User: Which surface of the target, a dTDP-4-dehydrorhamnose 3,5-epimerase from Alphaproteobacteria, does this 64-residue minibinder cover?

Target: MLNVTKTTLPEVLILEPRKFEDNRGFFSETYNLKRAQDMAGIPTNFVQDNVSLSKKKGTVRGIHFQKPPFAQDKLVRVLKGRILDIAVDLRQGSPNFGQSVGVELSSDNFLQLFIPKGFGHAFCTLADDTEVQYKVTDYYTPEHDAGIIWNDETLNIQWPFPKESLLLSEKDQILPPFSELHDFFTYEQVRL

Starting binder: MKITIKVRIFRRNGRLWAKISARWRDRRGALFFHNKLVSSRNPREFLRKYREALRIFRRELRRQ

Predicted starting complex, target first:
Amino acid sequence: MLNVTKTTLPEVLILEPRKFEDNRGFFSETYNLKRAQDMAGIPTNFVQDNVSLSKKKGTVRGIHFQKPPFAQDKLVRVLKGRILDIAVDLRQGSPNFGQSVGVELSSDNFLQLFIPKGFGHAFCTLADDTEVQYKVTDYYTPEHDAGIIWNDETLNIQWPFPKESLLLSEKDQILPPFSELHDFFTYEQVRL
Amino acid sequence: MKITIKVRIFRRNGRLWAKISARWRDRRGALFFHNKLVSSRNPREFLRKYREALRIFRRELRRQ
Repeated sequence: MLNVTKTTLPEVLILEPRKFEDNRGFFSETYNLKRAQDMAGIPTNFVQDNVSLSKKKGTVRGIHFQKPPFAQDKLVRVLKGRILDIAVDLRQGSPNFGQSVGVELSSDNFLQLFIPKGFGHAFCTLADDTEVQYKVTDYYTPEHDAGIIWNDETLNIQWPFPKESLLLSEKDQILPPFSELHDFFTYEQVRL
Repeated sequence: MKITIKVRIFRRNGRLWAKISARWRDRRGALFFHNKLVSSRNPREFLRKYREALRIFRRELRRQ
């Protein structure tokens, strides 16, 4: 029912729900709380779902995170279209601090990306009229909304189109550089 | 599948930095990338971290 794969940032997970196809189209359990927890260790406290429509290919949103104590895990999927979905490790002391992964999500490949607390999130649309839905584990708290500039030279995000062709909000164009990141998140090594 | 690793080494704010990156498509054509980053103020420590990071990165990519 659900296939789970680690990305090269192992806390960032790819989920692929099964599609049941017939002559009418398909059916899929796109979110099952028990299955997600049991198979992937995904938190059970998603409290808010968001959707965005981006009209133009090459639309960038991010890099965003919400600061503690209102940090968010995110589970991201595409309702229509395609994105390159991006996670950046922002946990101080992490062996992967400042590392990033990108994963193409689409309505066709049916992949979802789980981005835990402590990671920055961005995406770039790969098609016009792309609709992205994501679940979050804490409510939107504007006083704790934060981010890193999309074209940061240190992070060097591999955008899928020339930088001059990308469309960003004014807010996302004035976010601070990675070098100014405060220690909002701390890496906690798992003890066994 | 062959995945090309790109490396850029530079100095900024008194630190040595290395960006180690790769970009590829899976069998279904879905786009992926991974960017790994290391830095240090000490050149000997930097070289050790860089070599280890590159070794790990190559291992991880072979699993793709």

Model: It covers an exposed strand, target Gly98 to Glu104, and the neighbouring loop around Glu153 to Gln158. The binder's fourth strand pairs with the target strand through the backbones of Leu31, Phe33 and Asn35. All structures and outcomes here come from computation, not from measurement.

User: Call the best design so far the reference. My colleague expects Phe32→Trp with Phe33→Leu to weaken binding. Is that so?

Model: Yes, predicted binding is far weaker, so the start remains the reference. Binder Trp32 touches target Ile14 and Val103 as before. Binder Leu33 keeps its backbone pairing but no longer reaches target Leu84, Ile86, Ser100 or Val101. Losing the ring over this largely hydrophobic patch is the likelier cause.

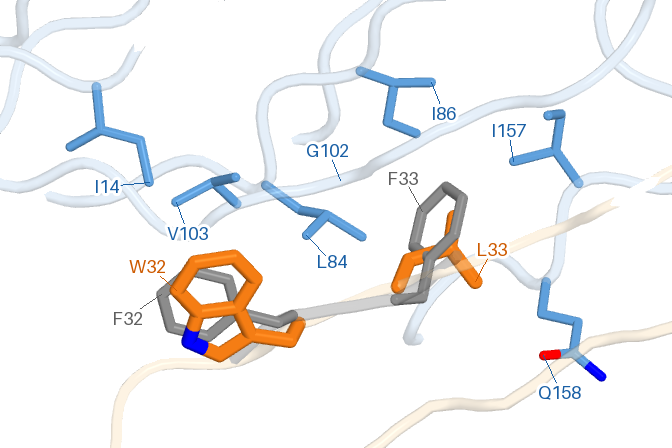
Phe33→Leu and Phe32→Trp, with old side chains gray, new ones orange, and target residues including Leu84, Ile86 and Val103 blue. Here and below, any dashes link polar atoms that lie close in one sampled model; the text goes by what most predictions agree on, which may be fewer bonds.

User: Is Lys19→Pro with Asn35→Ser better than the reference, worse, or the same?

Model: Better, by prediction, and it becomes the reference. Binder Pro19 rests on target Asn156, giving up lysine's contacts with Glu153 and Thr154. Binder Ser35 keeps its bonds to the backbones of target Ser100 and Leu155 but drops asparagine's others. Compact residues may sit more easily against the loop, though the contacts offer no clear explanation.

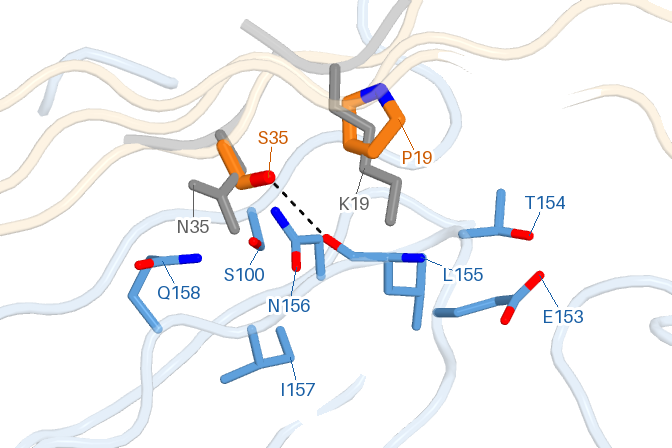
Asn35→Ser and Lys19→Pro beside target Ser100, Leu155 and Asn156.

User: True or false: Arg8→Leu with Arg12→Pro boosts affinity.

Model: False; predicted affinity falls, and the reference stands. Binder Arg8 hydrogen-bonds to target Glu153 and Asn156, while binder Arg12 forms a salt bridge with that glutamate. Leucine merely leans on it, and proline makes no lasting contact. This acidic spot seems to prefer polar partners.

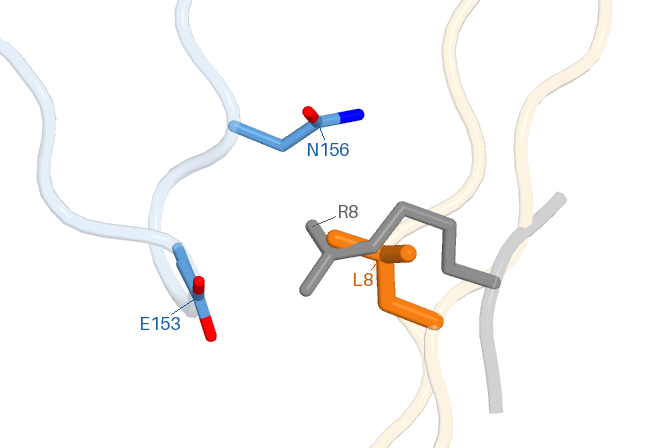
Arg8→Leu beside target Glu153 and Asn156.

User: What is the expected effect of Ser21→His, Leu31→Met, Phe32→Leu and Gln64→His?

Model: They are expected to diminish binding, so none is kept. Binder His21 loses serine's hydrogen bond to target Asn156. Binder Met31 leaves target Leu84, and binder Leu32 leaves target Ile14, while binder position 64 hardly participates either way. Thinner hydrophobic packing may contribute, but no single mutation can be blamed.

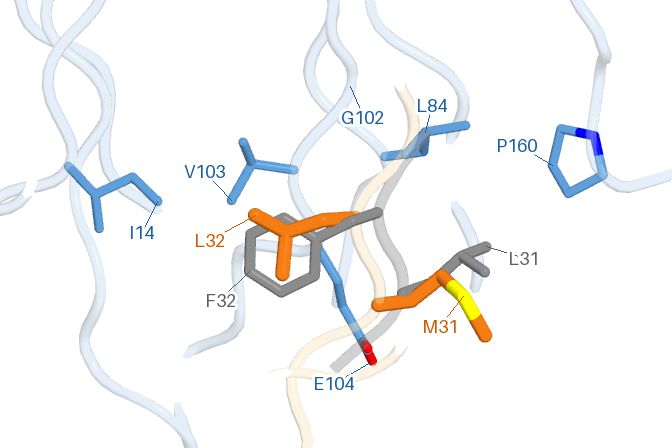
Leu31→Met and Phe32→Leu near target Ile14, Leu84, Val103 and Glu104.

User: My colleague thinks Arg8→Tyr with Arg12→Tyr binds more poorly. Do you agree?

Model: Yes, it is predicted to be worse, and the reference holds. Binder Tyr8 only grazes target Glu153, and binder Tyr12 lies against target Ser179. Again the arginines' hydrogen bonds and salt bridge disappear, and aromatic packing apparently does not compensate.

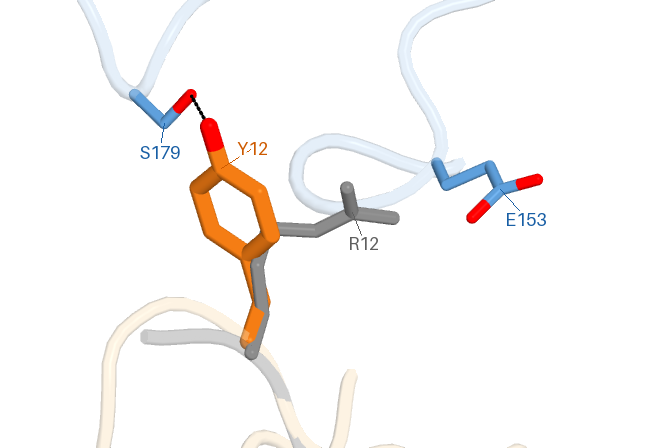
Arg12→Tyr with target Glu153 and Ser179.

User: How does Arg23→Leu with Ala30→Glu compare: better, worse, or the same?

Model: Better in the predictions, so both are carried forward. Where binder Arg23 only brushes target Gln158, leucine packs against both Gln158 and Pro160, whose ring suits a nonpolar neighbour. Binder Glu30 gains a hydrogen bond to target Asn109, despite sitting near the like charge of target Glu104. Either mutation could supply the gain.

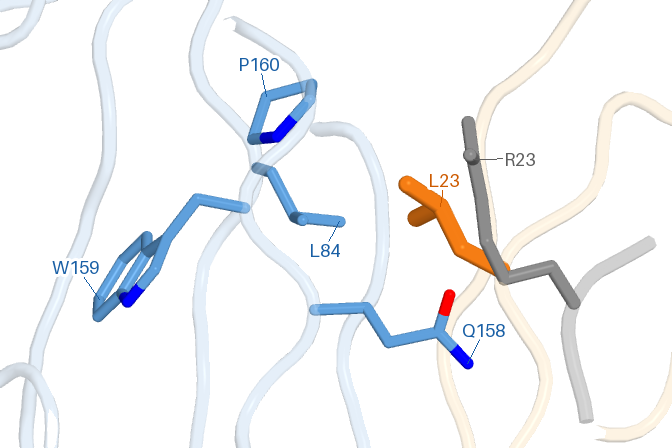
Arg23→Leu near target Gln158, Trp159 and Pro160.

User: True or false: Arg8→His with Phe32→Met raises affinity.

Model: False; computed affinity stays about level, and the reference is unchanged. Binder His8 loses the salt bridge to target Glu153 but still hydrogen-bonds to it, which may suffice. Binder Met32 gives up packing on target Val103, suggesting that this contact is not critical.

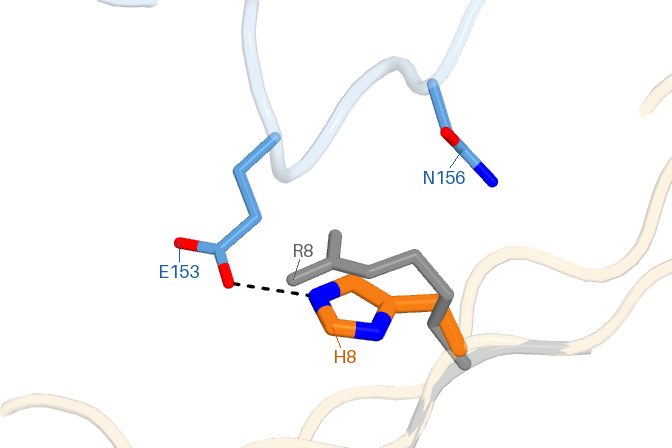
Arg8→His beside target Glu153 and Asn156.

User: What should I expect from Ala22→Leu, Leu23→Glu, Leu31→Gln and Phe32→Leu?

Model: Binding is expected to drop sharply, and the set is discarded. Binder Glu23 and Gln31 both lose target Pro160, and the glutamine also loses target Leu126, although its backbone stays paired. Binder Leu22 and Leu32 make little or no contact. Placing polar groups over a hydrophobic patch is a plausible cause, but this round does not isolate it.

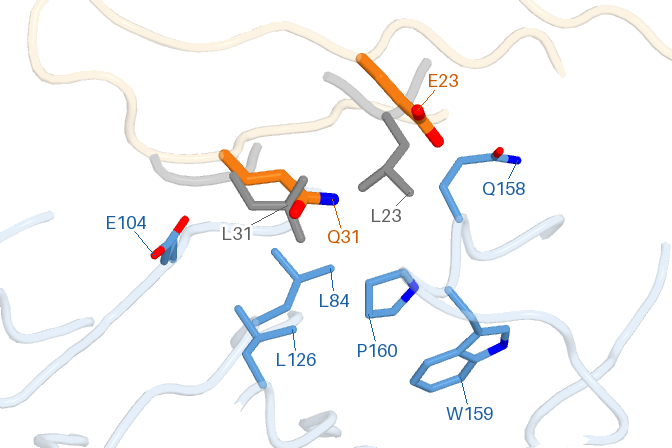
Leu31→Gln and Leu23→Glu near target Leu84, Leu126 and Pro160.

User: Is my colleague correct that Arg8→His, Ser21→Arg, Phe33→Tyr and Arg62→Ala together weaken binding?

Model: No, predicted binding is stronger, and this is the new reference. Binder Tyr33 keeps the ring's packing, touches target Leu84 and adds a hydrogen bond to the backbone of target Gln158, presumably through its hydroxyl. Binder Arg21 packs against and hydrogen-bonds to target Asn156, whereas serine bonds to Gln158. Binder His8 holds target Glu153, and binder position 62 makes no stable contact before or after. The new hydrogen bonds probably help, but the credit belongs to the set.

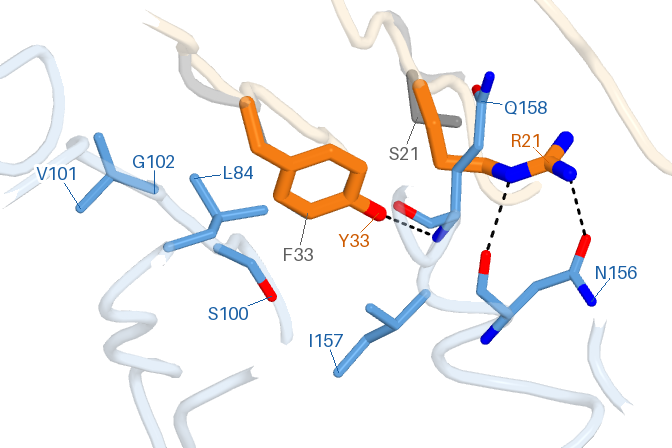
Phe33→Tyr and Ser21→Arg among target Leu84, Asn156 and Gln158.

User: Is Leu23→Arg with Tyr33→Phe better, worse, or the same?

Model: Far worse, as modelled, so the reference stays. Binder Arg23 loses target Pro160, and binder Phe33 still packs but cannot bond to the backbone of target Gln158. Both mutations restore starting residues, which suggests that at least one of binder Leu23 and Tyr33 now matters greatly.

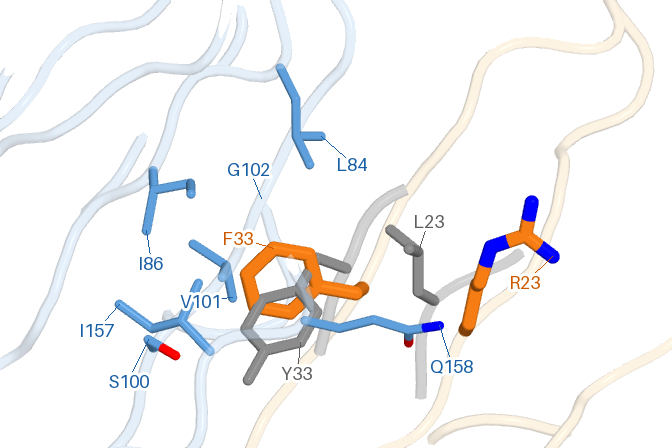
Tyr33→Phe and Leu23→Arg near target Leu84, Ile86 and Gln158.

User: True or false: Glu30→Lys with Tyr33→Ile improves affinity.

Model: False; predicted affinity falls steeply, and neither is kept. Binder Lys30 removes the like-charge pairing with target Glu104 but loses the hydrogen bond to Asn109. Binder Ile33 touches target Leu84, Ile86 and Gly102 yet loses Ser100, Ile157 and Gln158. A short, branched side chain seems unable to span from strand to loop, though the lysine may share the blame.

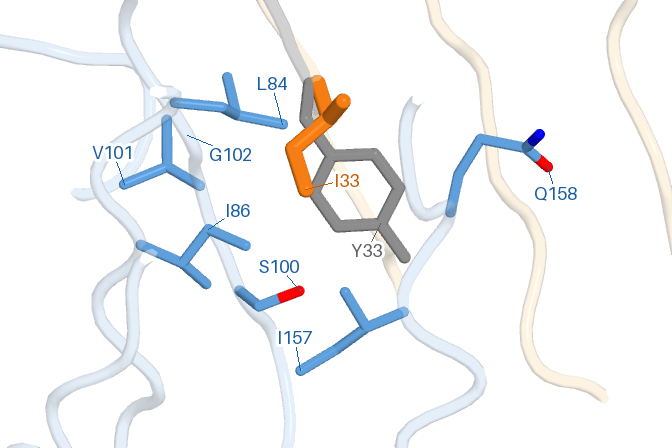
Tyr33→Ile among target Leu84, Ile86, Ile157 and Gln158.

User: What effect is expected from Leu23→Val, Phe32→Val, Lys36→Tyr and Leu37→Tyr?

Model: Much weaker binding is expected, so the reference holds. The binder adopts a different pose. Its residue 37 moves from target Gly98, Thr154 and Phe178 to pair with Gly102, and its residue 36 trades a hydrogen bond to target Gln99 for packing on Leu84. Both valines are largely out of contact. The tyrosines may favor a shifted strand pairing.

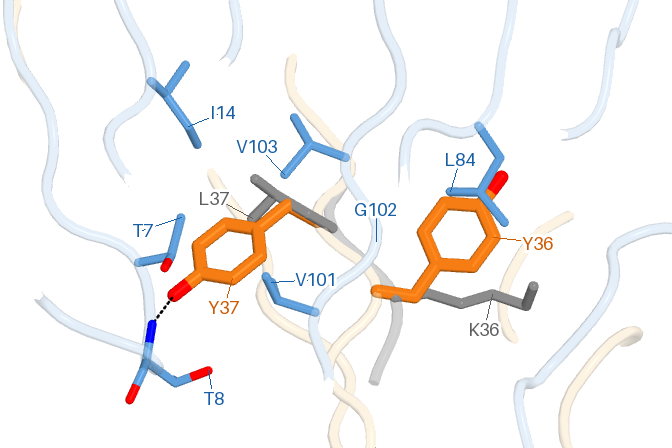
Leu37→Tyr and Lys36→Tyr near target Ile14, Leu84 and Gly102, with the old binder laid onto the new pose.

User: My colleague suspects that Pro19→Asp, Leu23→Met, Ser35→Glu and Glu60→Ala make a poorer binder. Is that true?

Model: Yes, far poorer by prediction, and they are dropped. No reliable pose emerges, so new contacts cannot be described. In the reference, binder Pro19, Leu23, Ser35 and Glu60 meet target Asn156, Pro160, Ser100 and Thr8, respectively. New acids near the loop bearing target Glu153 might be repelled or crowded, but that is conjecture.

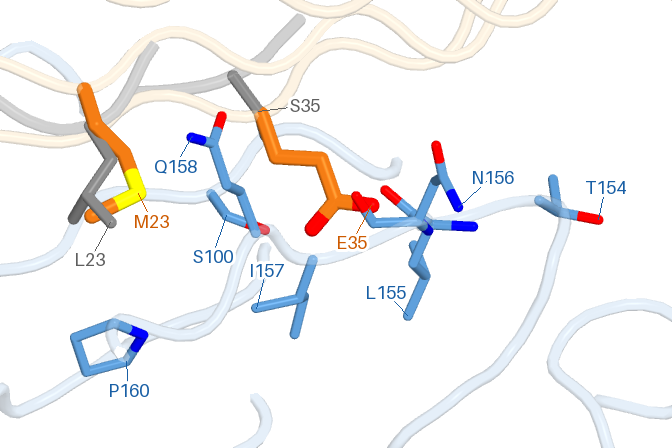
Ser35→Glu and Leu23→Met near target Ser100, Asn156 and Pro160, with the variant laid onto the earlier design's pose.

User: Does Lys6→Arg with Tyr50→Phe come out better, worse, or the same?

Model: About the same in the predictions, leaving the reference in place. Binder Lys6 rests on target Gln158, which arginine only skims, and binder position 50 has no lasting contact with either ring. Both mutations are conservative and peripheral, which probably explains the tolerance.

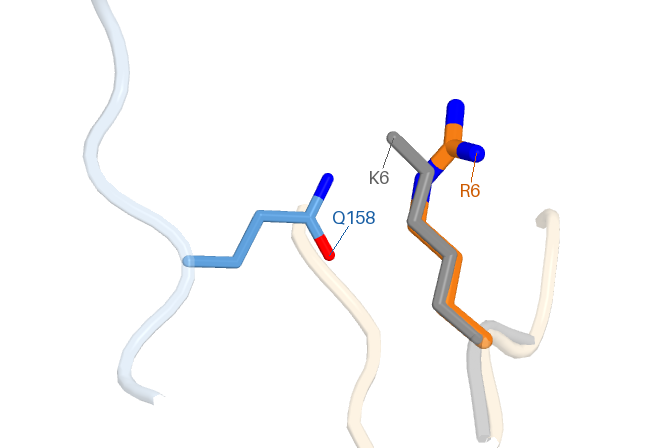
Lys6→Arg beside target Gln158.

User: True or false: Lys36→Pro with Leu37→Ala increases affinity.

Model: False; computed affinity drops heavily, and the reference stays. The variant has no dependable pose. In the reference, binder Lys36 hydrogen-bonds to target Gln99, and binder Leu37 nestles against target Gly98, Thr154 and Phe178. Proline lacks a backbone NH and may distort the strand, while alanine is probably too small to replace leucine.

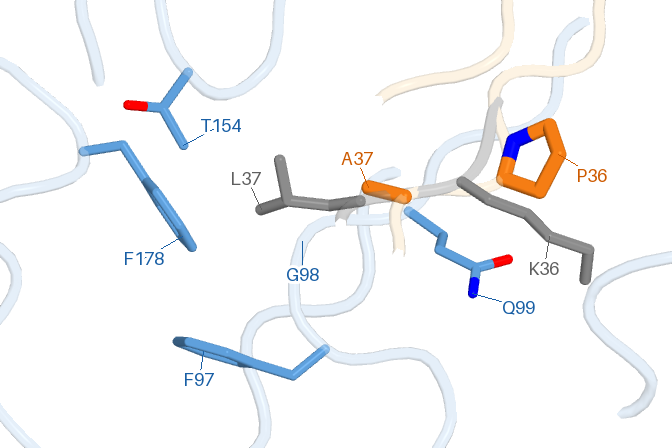
Leu37→Ala and Lys36→Pro with target Gly98, Gln99, Thr154 and Phe178.

User: In short, what are Arg12→Tyr and Leu31→Tyr expected to do together?

Model: They are expected to diminish binding greatly, and neither is adopted. Neither tyrosine stays in contact with the target. Binder position 12 loses its hydrogen bond to target Thr154, and position 31 loses both its backbone pairing with target Glu104 and its packing on Leu84, Leu126 and Pro160. The salt bridge from binder Arg25 to target Glu104 also goes. Tyrosine may be too bulky at position 31, though its effect is not isolated.

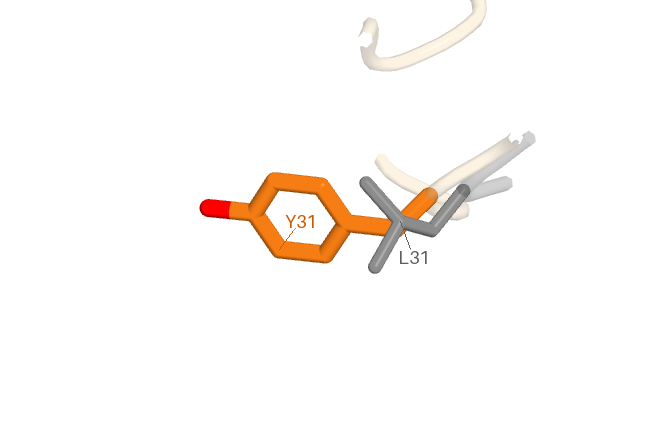
Leu31→Tyr, with the old binder laid onto the new pose and no target residue close enough to draw.

User: Which design is best overall?

Model: The one carrying Arg8→His, Lys19→Pro, Ser21→Arg, Arg23→Leu, Ala30→Glu, Phe33→Tyr, Asn35→Ser and Arg62→Ala. It is predicted to bind far better than the start, with a confidently modelled interface.

Its sequence: MKITIKVHIFRRNGRLWAPIRALWRDRRGELFYHSKLVSSRNPREFLRKYREALRIFRRELARQ

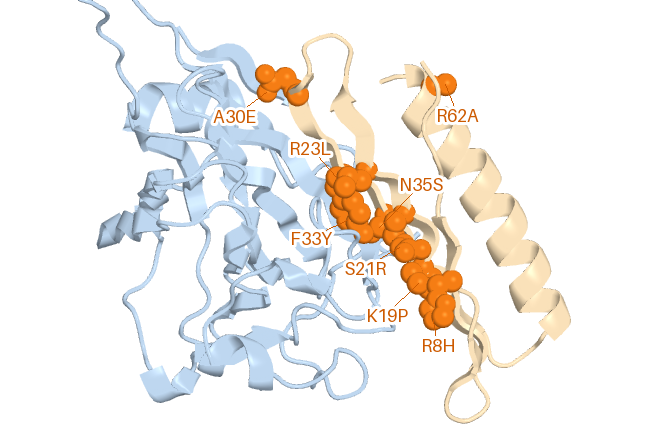
The whole final complex, with the target pale blue, the binder pale orange and side chains that differ from the start as orange spheres.

User: What does this target want from a binder?

Model: The predictions favor a strand whose positions 31, 33 and 35 pair with target Glu104, Gly102 and Ser100. Side-chain preferences are inferred, since every round combines mutations. Binder leucines at 23 and 31 suit the hydrophobic patch around target Pro160, and tyrosine at 33 both packs and bonds to the backbone of target Gln158. Compact residues suit binder positions 19 and 35, and leucine at 37 reaches target Phe178.

Around that core, the predictions favor hydrogen-bonding side chains at binder positions 8, 12, 21 and 30, facing target Glu153, Thr154, Asn156 and Asn109. They argue against losing the ring at binder position 33, charged residues at 23, replacing leucine at 31, acids at 19 and 35 together, removing the polar contacts at both 8 and 12, and disturbing the strand's end at 36 and 37.